Variants of a minibinder against a RimI-like acetylase

Target, a ribosomal protein S18 acetylase RimI-like enzyme from Stappiaceae: MIVTLRPVAPSDCDLICRHRHDLFLATGDEEATKAALSPAYRNWQQQALQSGVYFGFIAEVGRDAVGGVGLMVIDWPPHQLHPEVRQRGYVLNVFVEPDHRGKGIAKRLMAASDAAFKERGVKHAVLTATAQARPLYERDGWRQTAQMTKKSADFQKLRSLSIKTS

Starting binder, 74 residues: DEDAARFFKFDFTLENGERIIIFVPKDNPNALEELRETFARILAGLEPEDRREMAIAVRAFLAEVRRYQREQAQ

In silico complex, binder last:
Amino acid sequence: MIVTLRPVAPSDCDLICRHRHDLFLATGDEEATKAALSPAYRNWQQQALQSGVYFGFIAEVGRDAVGGVGLMVIDWPPHQLHPEVRQRGYVLNVFVEPDHRGKGIAKRLMAASDAAFKERGVKHAVLTATAQARPLYERDGWRQTAQMTKKSADFQKLRSLSIKTS
Amino acid sequence: DEDAARFFKFDFTLENGERIIIFVPKDNPNALEELRETFARILAGLEPEDRREMAIAVRAFLAEVRRYQREQAQ
């Protein structure tokens, strides 16, 4: 089958939110699944498409959208993984419809993503991989790092100082 | 690299810097018919400058696919 990768457009907002919903639904992450359709995410997605902050591709077979990838370039201090640039790429919303999996579409989306980052001078890209997608990313050259996460509920609280004066 | 041997790749950059990329299996005997339909739909949706520029690239690409298919028929 002929596979077309076309640029995402502002009219893809609801499609992209559904791709995000469906990718998290498959993982069982109920919070991420619900968040993908929240007004907060949808409003951000629409503005990001209109401004160009969110770019990427929709994969099509015939007239049917069958998958996609989202890309961003985010500000980041120069780092040992990109020592001369102050940015890195971010990949999100990698999704292929179940009926079209196993046909190399995700591989094509990732290759197009690499080309788009290269054109923008991106030297390093990151993503958060679902456990199910980790083998795909490892075969595509992605490596796990030591990045950690902490919720605000676990942030330490500053203690007030009691000044004992007479 | 094995996928590059199995597919034709059409890769076109629009005026705004965005790209349209099409992968066509080399072993698809109906590739030319399907490509004509696909390109017709894409070109119809483009601004006039992009349509004119892409049409030139499309003609060259279809000639390459046609040449390949003739060679396979020998």
């Amino acid at each position: 089958m002929i596979v077309t990768l076309r640029p995402v457009a502002p009219s893809d907002c609801d499609l992209i939110c559904r791709h995000r919903h469906d990718l998290f639904l498959a993982t069982g992450d109920e919070e991420a699944t619900k968040a993908a359709l929240s007004p907060a995410y949808r409003n951000w997605q629409q503005q990001a498409l209109q401004s160009g902050v969110y770019f990427g591709f929709i994969a099509e077979v015939g007239r049917d959208a069958v998958g996609g990838v989202g890309l961003m370039v985010i500000d980041w201090p120069p780092h040992q993984l990109h020592p001369e640039v102050r940015q890195r790429g971010y990949v999100l919303n990698v999704f292929v419809e179940p009926d079209h999996r196993g046909k190399g579409i995700a591989k094509r989306l990732m290759a197009a993503s690499d080309a788009a980052f290269k054109e923008r001078g991106v030297k390093h890209a990151v993503l958060t991989a679902t456990a199910q997608a980790r083998p795909l990313y490892e075969r595509d050259g992605w490596r796990q790092t030591a990045q950690m996460t902490k919720k605000s509920a676990d942030f330490q609280k500053l203690r007030s100082l009691s000044i004992k004066t007479s | 690299d094995e996928d590059a041997a199995r597919f034709f790749k059409f890769d076109f950059t629009l005026e705004n810097g965005e790209r349209i990329i099409i992968f066509v299996p080399k072993d698809n005997p109906n590739a030319l018919e399907e490509l004509r339909e696909t390109f017709a739909r894409i070109l119809a949706g483009l601004e006039p400058e992009d349509r004119r520029e892409m049409a030139i690239a499309v003609r060259a690409f279809l000639a390459e696919v046609r040449r390949y298919q003739r060679e396979q028929a020998q």

The site centered on the target's N-terminal strand and a neighboring helix. The binder's second strand paired with that strand through backbone hydrogen bonds, from I21 to target L5 and from F23 to target V3, while its second helix covered target I2. All structures and binding effects described here were computed, not measured. Each step modified the running best, and its mutations were carried forward only if the variant ranked higher.

In step 1, I22R was predicted to diminish binding relative to the starting design. I22, in the binder's second strand, had rested against target T4, and the arginine variant could not be placed reliably. A long, charged side chain may fit poorly beside the paired strands.

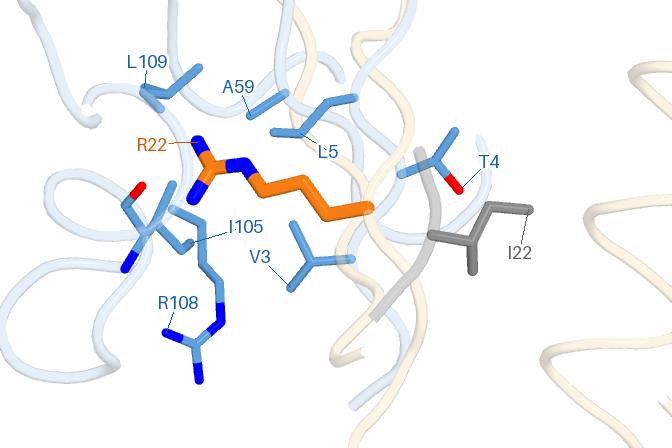
I22R overlaid on the earlier pose near target V3, T4 and L5, with the old side chain gray, the new one orange and target residues blue. The close-ups each come from a single predicted structure, whose polar contacts are dashed; the text follows the consensus of the predictions, so the two can differ.

In step 2, F23Y gave an interface computed to be better, and it was retained. Tyrosine kept the backbone bond to target V3 and the packing against target R108, but lost contact with target L5. Its hydroxyl may suit the polar surroundings of the arginine, although no new hydrogen bond appeared.

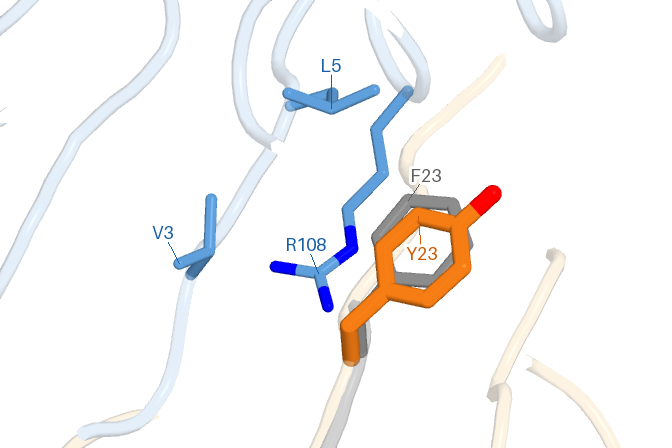
F23Y with target V3, L5 and R108.

In step 3, I22V with V24A looked like an improvement in the prediction, and both were kept. The shorter side chains still lay against target T4 and I2, respectively. Less bulk may have let the strands settle together, but neither mutation was assessed alone.

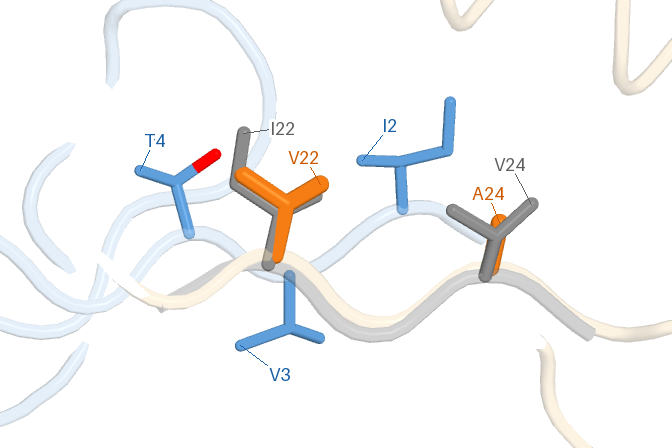
I22V and V24A with target I2, V3 and T4.

In step 4, a binder carrying I21E and I42M was expected to bind much less strongly. E21 preserved the backbone bond to target L5 but lost the isoleucine's packing on target L5 and A112. M42, in the second helix, made fuller contact with target T4. Placing a carboxylate on a nonpolar patch was the likelier cost.

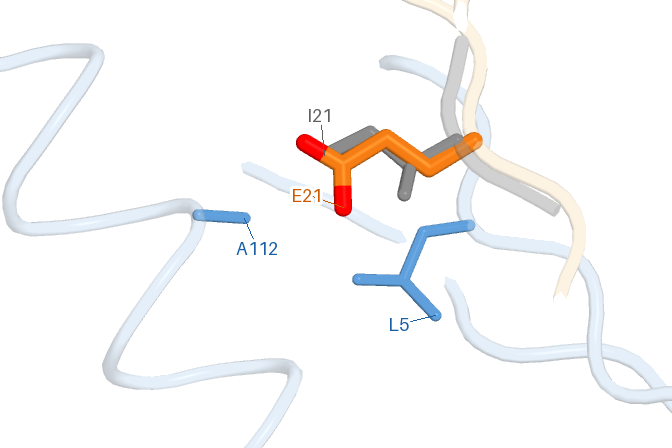
I21E with target L5 and A112.

For Y23I with A24W in step 5, predicted binding fell sharply. The original residues had engaged target V3, R108 and I2, whereas the variant had no dependable binding mode. Tryptophan may have crowded target I2, and losing the ring at position 23 may have added to the penalty.

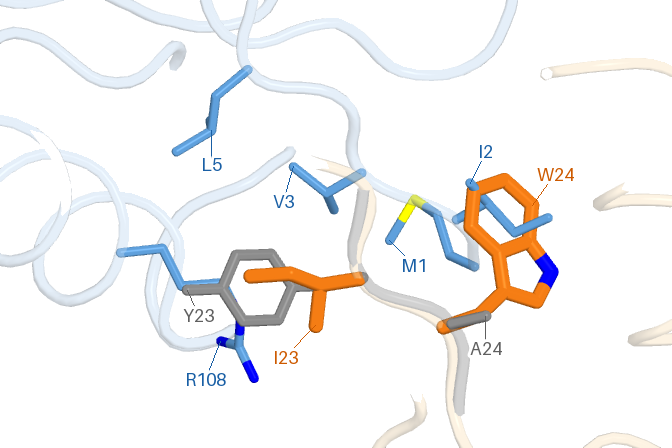
Y23I and A24W overlaid on the earlier pose near target I2, V3 and R108.

In step 6, E18V with R19A lowered modeled binding. V18 still lay on target P7, but A19 gave up the arginine's salt bridge to target E119 and its packing on target F57 and A115, leaving only glancing contacts. Both the charge and the length of arginine probably mattered here.

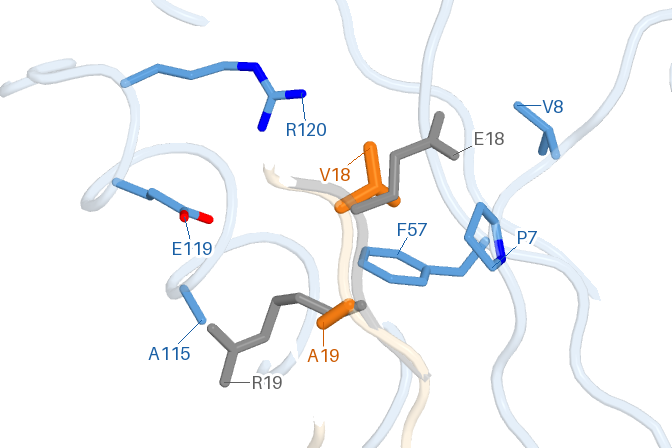
R19A and E18V with target P7, F57, A115 and E119.

In step 7, E18F with A24E gave a far worse computed interface. E18 and A24 had touched target P7 and I2, and the variant's placement was uncertain. Glutamate beside the hydrophobic I2 was a plausible cause, though the phenylalanine could have contributed.

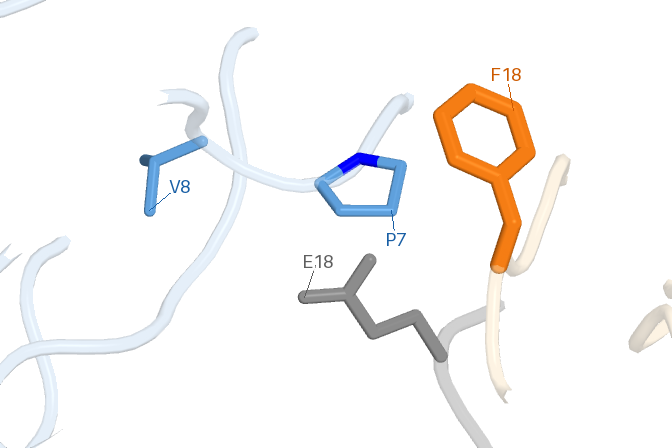
E18F with target P7 and V8.

In step 8, F7N with T38V emerged as a predicted gain, and both joined the running best. In the first strand, N7 only grazed target R108, where phenylalanine had packed. In the second helix, V38 kept the contact with target I2 while exchanging a hydroxyl for a methyl group, plausibly a better match for isoleucine. Elsewhere, binder Y23 regained target L5, and binder E34 drew back from target I2.

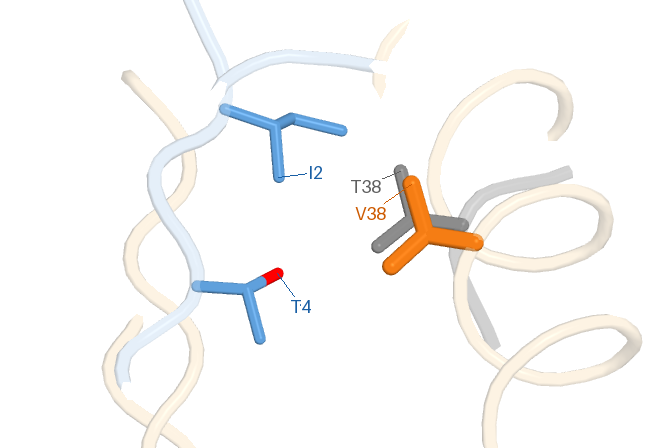
T38V with target I2 and T4.

In step 9, the variant with E18K and A60E was expected to bind about as strongly as the running best, and was set aside. Lysine rested on target P7 as glutamate had, suggesting that charge mattered little there. Position 60, in the binder's third helix, made no persistent target contact before or after.

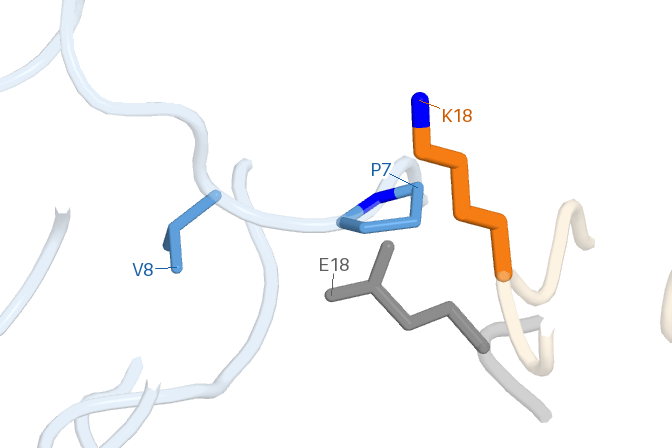
E18K with target P7 and V8.

For I20E with R41V in step 10, modeled binding dropped steeply, and no reliable complex emerged. I20 had only brushed target L5 and P7, while R41 had lain against target R63 despite their like charges. These contacts did not readily explain so large a loss.

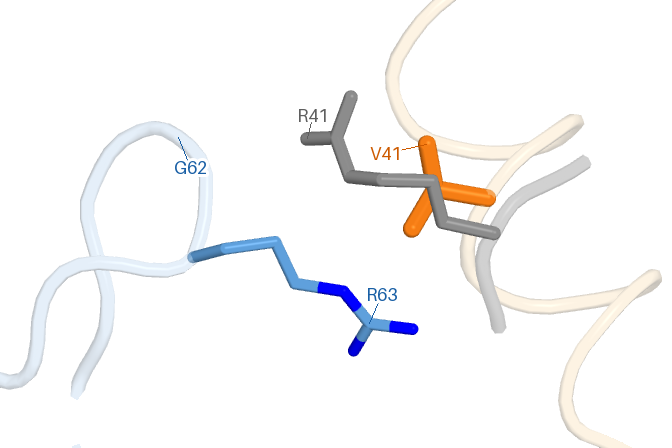
R41V with target G62 and R63.

In step 11, N7Y with E15S was predicted to weaken binding. Tyrosine restored aromatic packing on target R108, but binder Y23 lost contact with target L5. Loop position 15 had no steady target contact in either form. Together with step 8, this suggested that a ring at position 7 was unhelpful, though neither step isolated it.

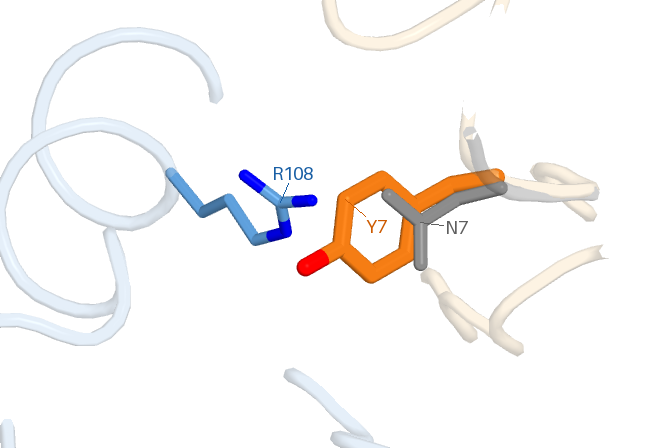
N7Y with target R108.

In step 12, Y23H with L35R yielded a much poorer predicted interface, with no well-defined arrangement. Y23 had covered target L5 and R108, and L35, in the second helix, had covered target I2. Both replacements were more polar and probably served these packing roles badly.

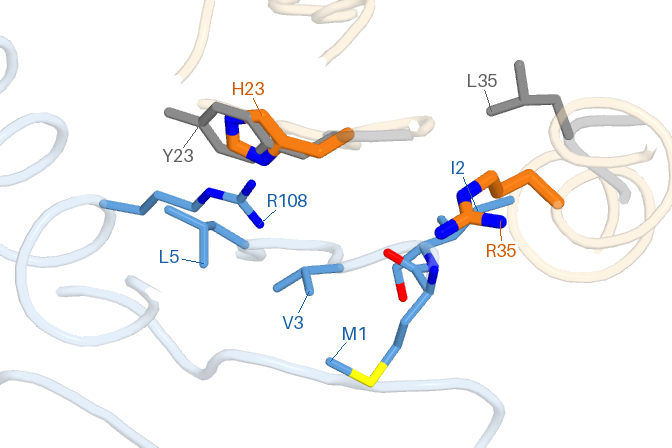
Y23H and L35R overlaid on the earlier pose near target I2, L5 and R108.

In step 13, E18Q with Y23L looked like a large step backward in the model. Q18 stayed on target P7. L23 retained the bond to target V3 and contact with target R108 but no longer reached target L5, and binder I21 lost target A112. The leucine seemed the likelier cause.

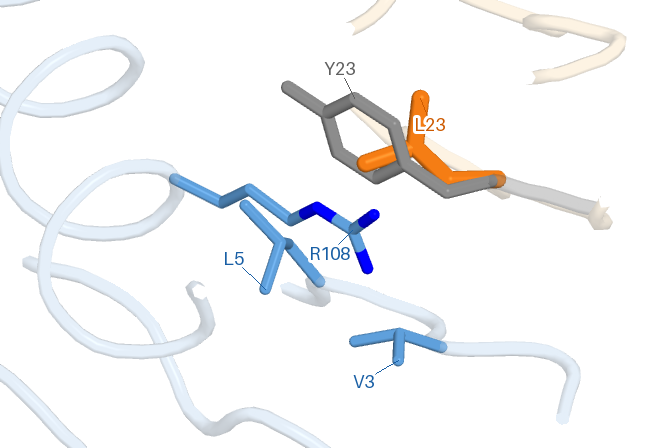
Y23L with target V3, L5 and R108.

In step 14, E18K with E34D was expected to leave binding about the same, and neither was kept. K18 again lay on target P7, and D34, like the glutamate, only skimmed target I2. Binder I20 gained contact with target R6 while Y23 lost target L5, changes that may have offset each other.

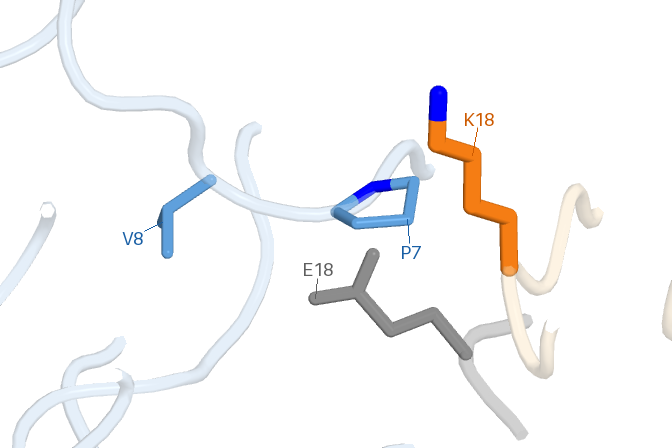
E18K beside target P7 and V8.

For N7D with V22Y in step 15, computed binding fell greatly, and the binder could not be positioned with confidence. N7 had lightly touched target R108, and V22 had sat against target T4. As with arginine in step 1, position 22 may have lacked room for a large residue, although an effect of D7 could not be excluded.

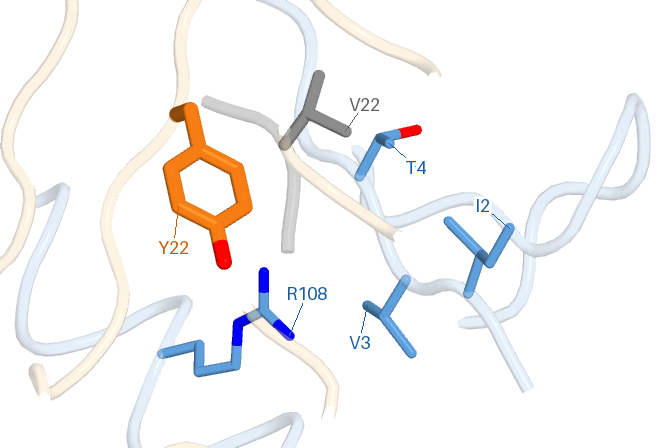
V22Y with target I2, V3 and T4.

In step 16, T13K with G17H improved predicted binding, and both were carried forward. The old residues, in the first and second strands, had scarcely reached target E119. K13 now packed against it and formed a salt bridge, while H17 hydrogen-bonded to it. Either or both of these partners for the carboxylate could explain the gain.

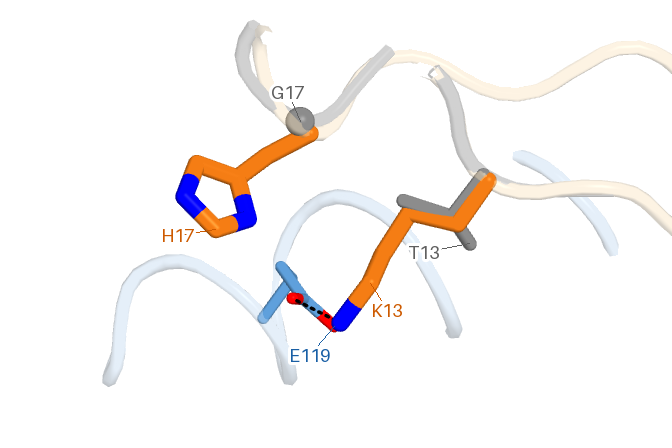
T13K and G17H with target E119.

In step 17, Y23L alone produced a far worse modeled interface. Leucine kept both the backbone bond to target V3 and the contact with target R108, so the contacts did not account for the loss. A flat aromatic ring may lie against arginine better than a branched aliphatic side chain does.

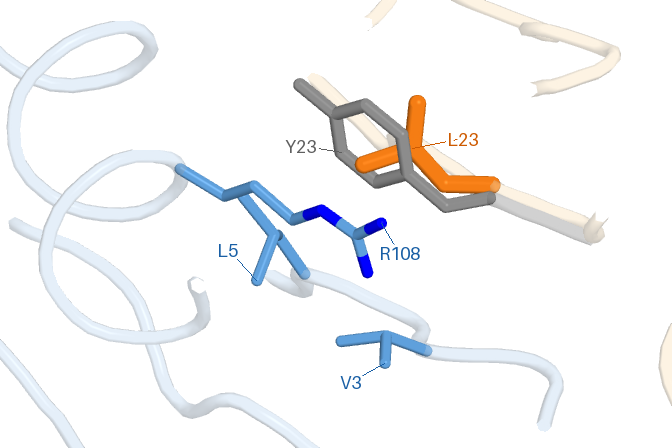
Y23L beside target V3, L5 and R108.

In step 18, I21N with A24Y appeared to be a major setback in the prediction, leaving no trustworthy pose. I21 had packed on target L5 and A112, and A24 on target I2. The result echoed earlier losses involving polarity at position 21 or bulk at position 24, without separating the two.

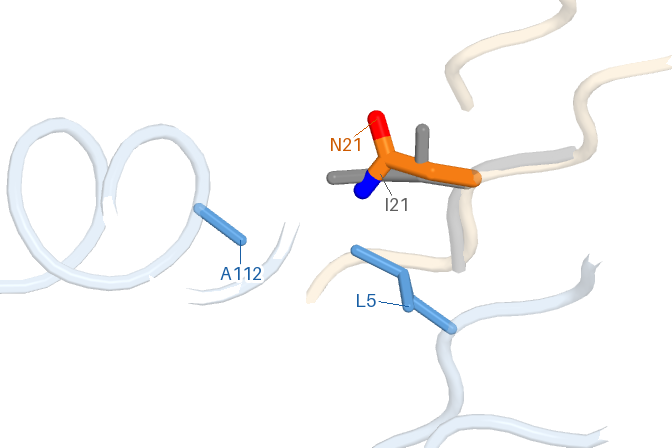
I21N with target L5 and A112.

In step 19, a binder with K13Y and E34W was expected to bind far more weakly, and its orientation was unresolved. Tyrosine could not replace the lysine's salt bridge to target E119, and tryptophan added bulk where E34 had only grazed target I2. Either change might have been responsible.

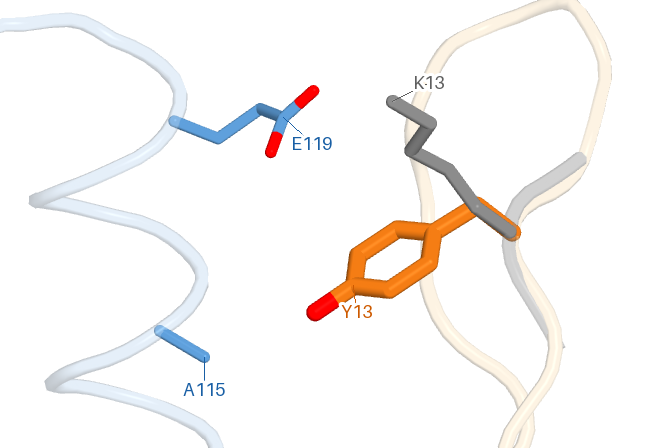
K13Y overlaid on the earlier pose near target A115 and E119.

The best design overall came from step 16 and carried F7N, T13K, G17H, I22V, F23Y, V24A and T38V. It ranked far above the start, and its interface was predicted with confidence.

Final binder: DEDAARNFKFDFKLENHERIIVYAPKDNPNALEELREVFARILAGLEPEDRREMAIAVRAFLAEVRRYQREQAQ

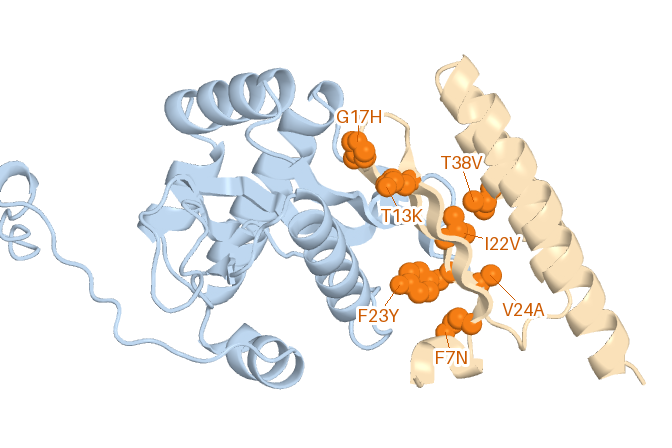
The final complex, with the target pale blue, the binder pale orange and side chains that differ from the start as orange spheres.

The predictions favored a binder strand paired with target V3 and L5, carrying hydrophobic I21 against target L5 and A112 and an aromatic residue at position 23, preferably tyrosine, against target R108. Small nonpolar residues suited positions 22 and 24, while binder L35 and V38 covered target I2. Polar contacts flanked this core: binder K13, H17 and R19 surrounded target E119, and binder D3 and N7 met target R108 with a salt bridge and a hydrogen bond, respectively. Position 18 tolerated either charge. The clearest substitutions to avoid were leucine at 23 and arginine at 22. On the less direct evidence of paired mutations, the predictions also disfavored polar residues at 21, bulk at 22, bulk or charge at 24, a ring at 7, and removal of the basic residues facing target E119.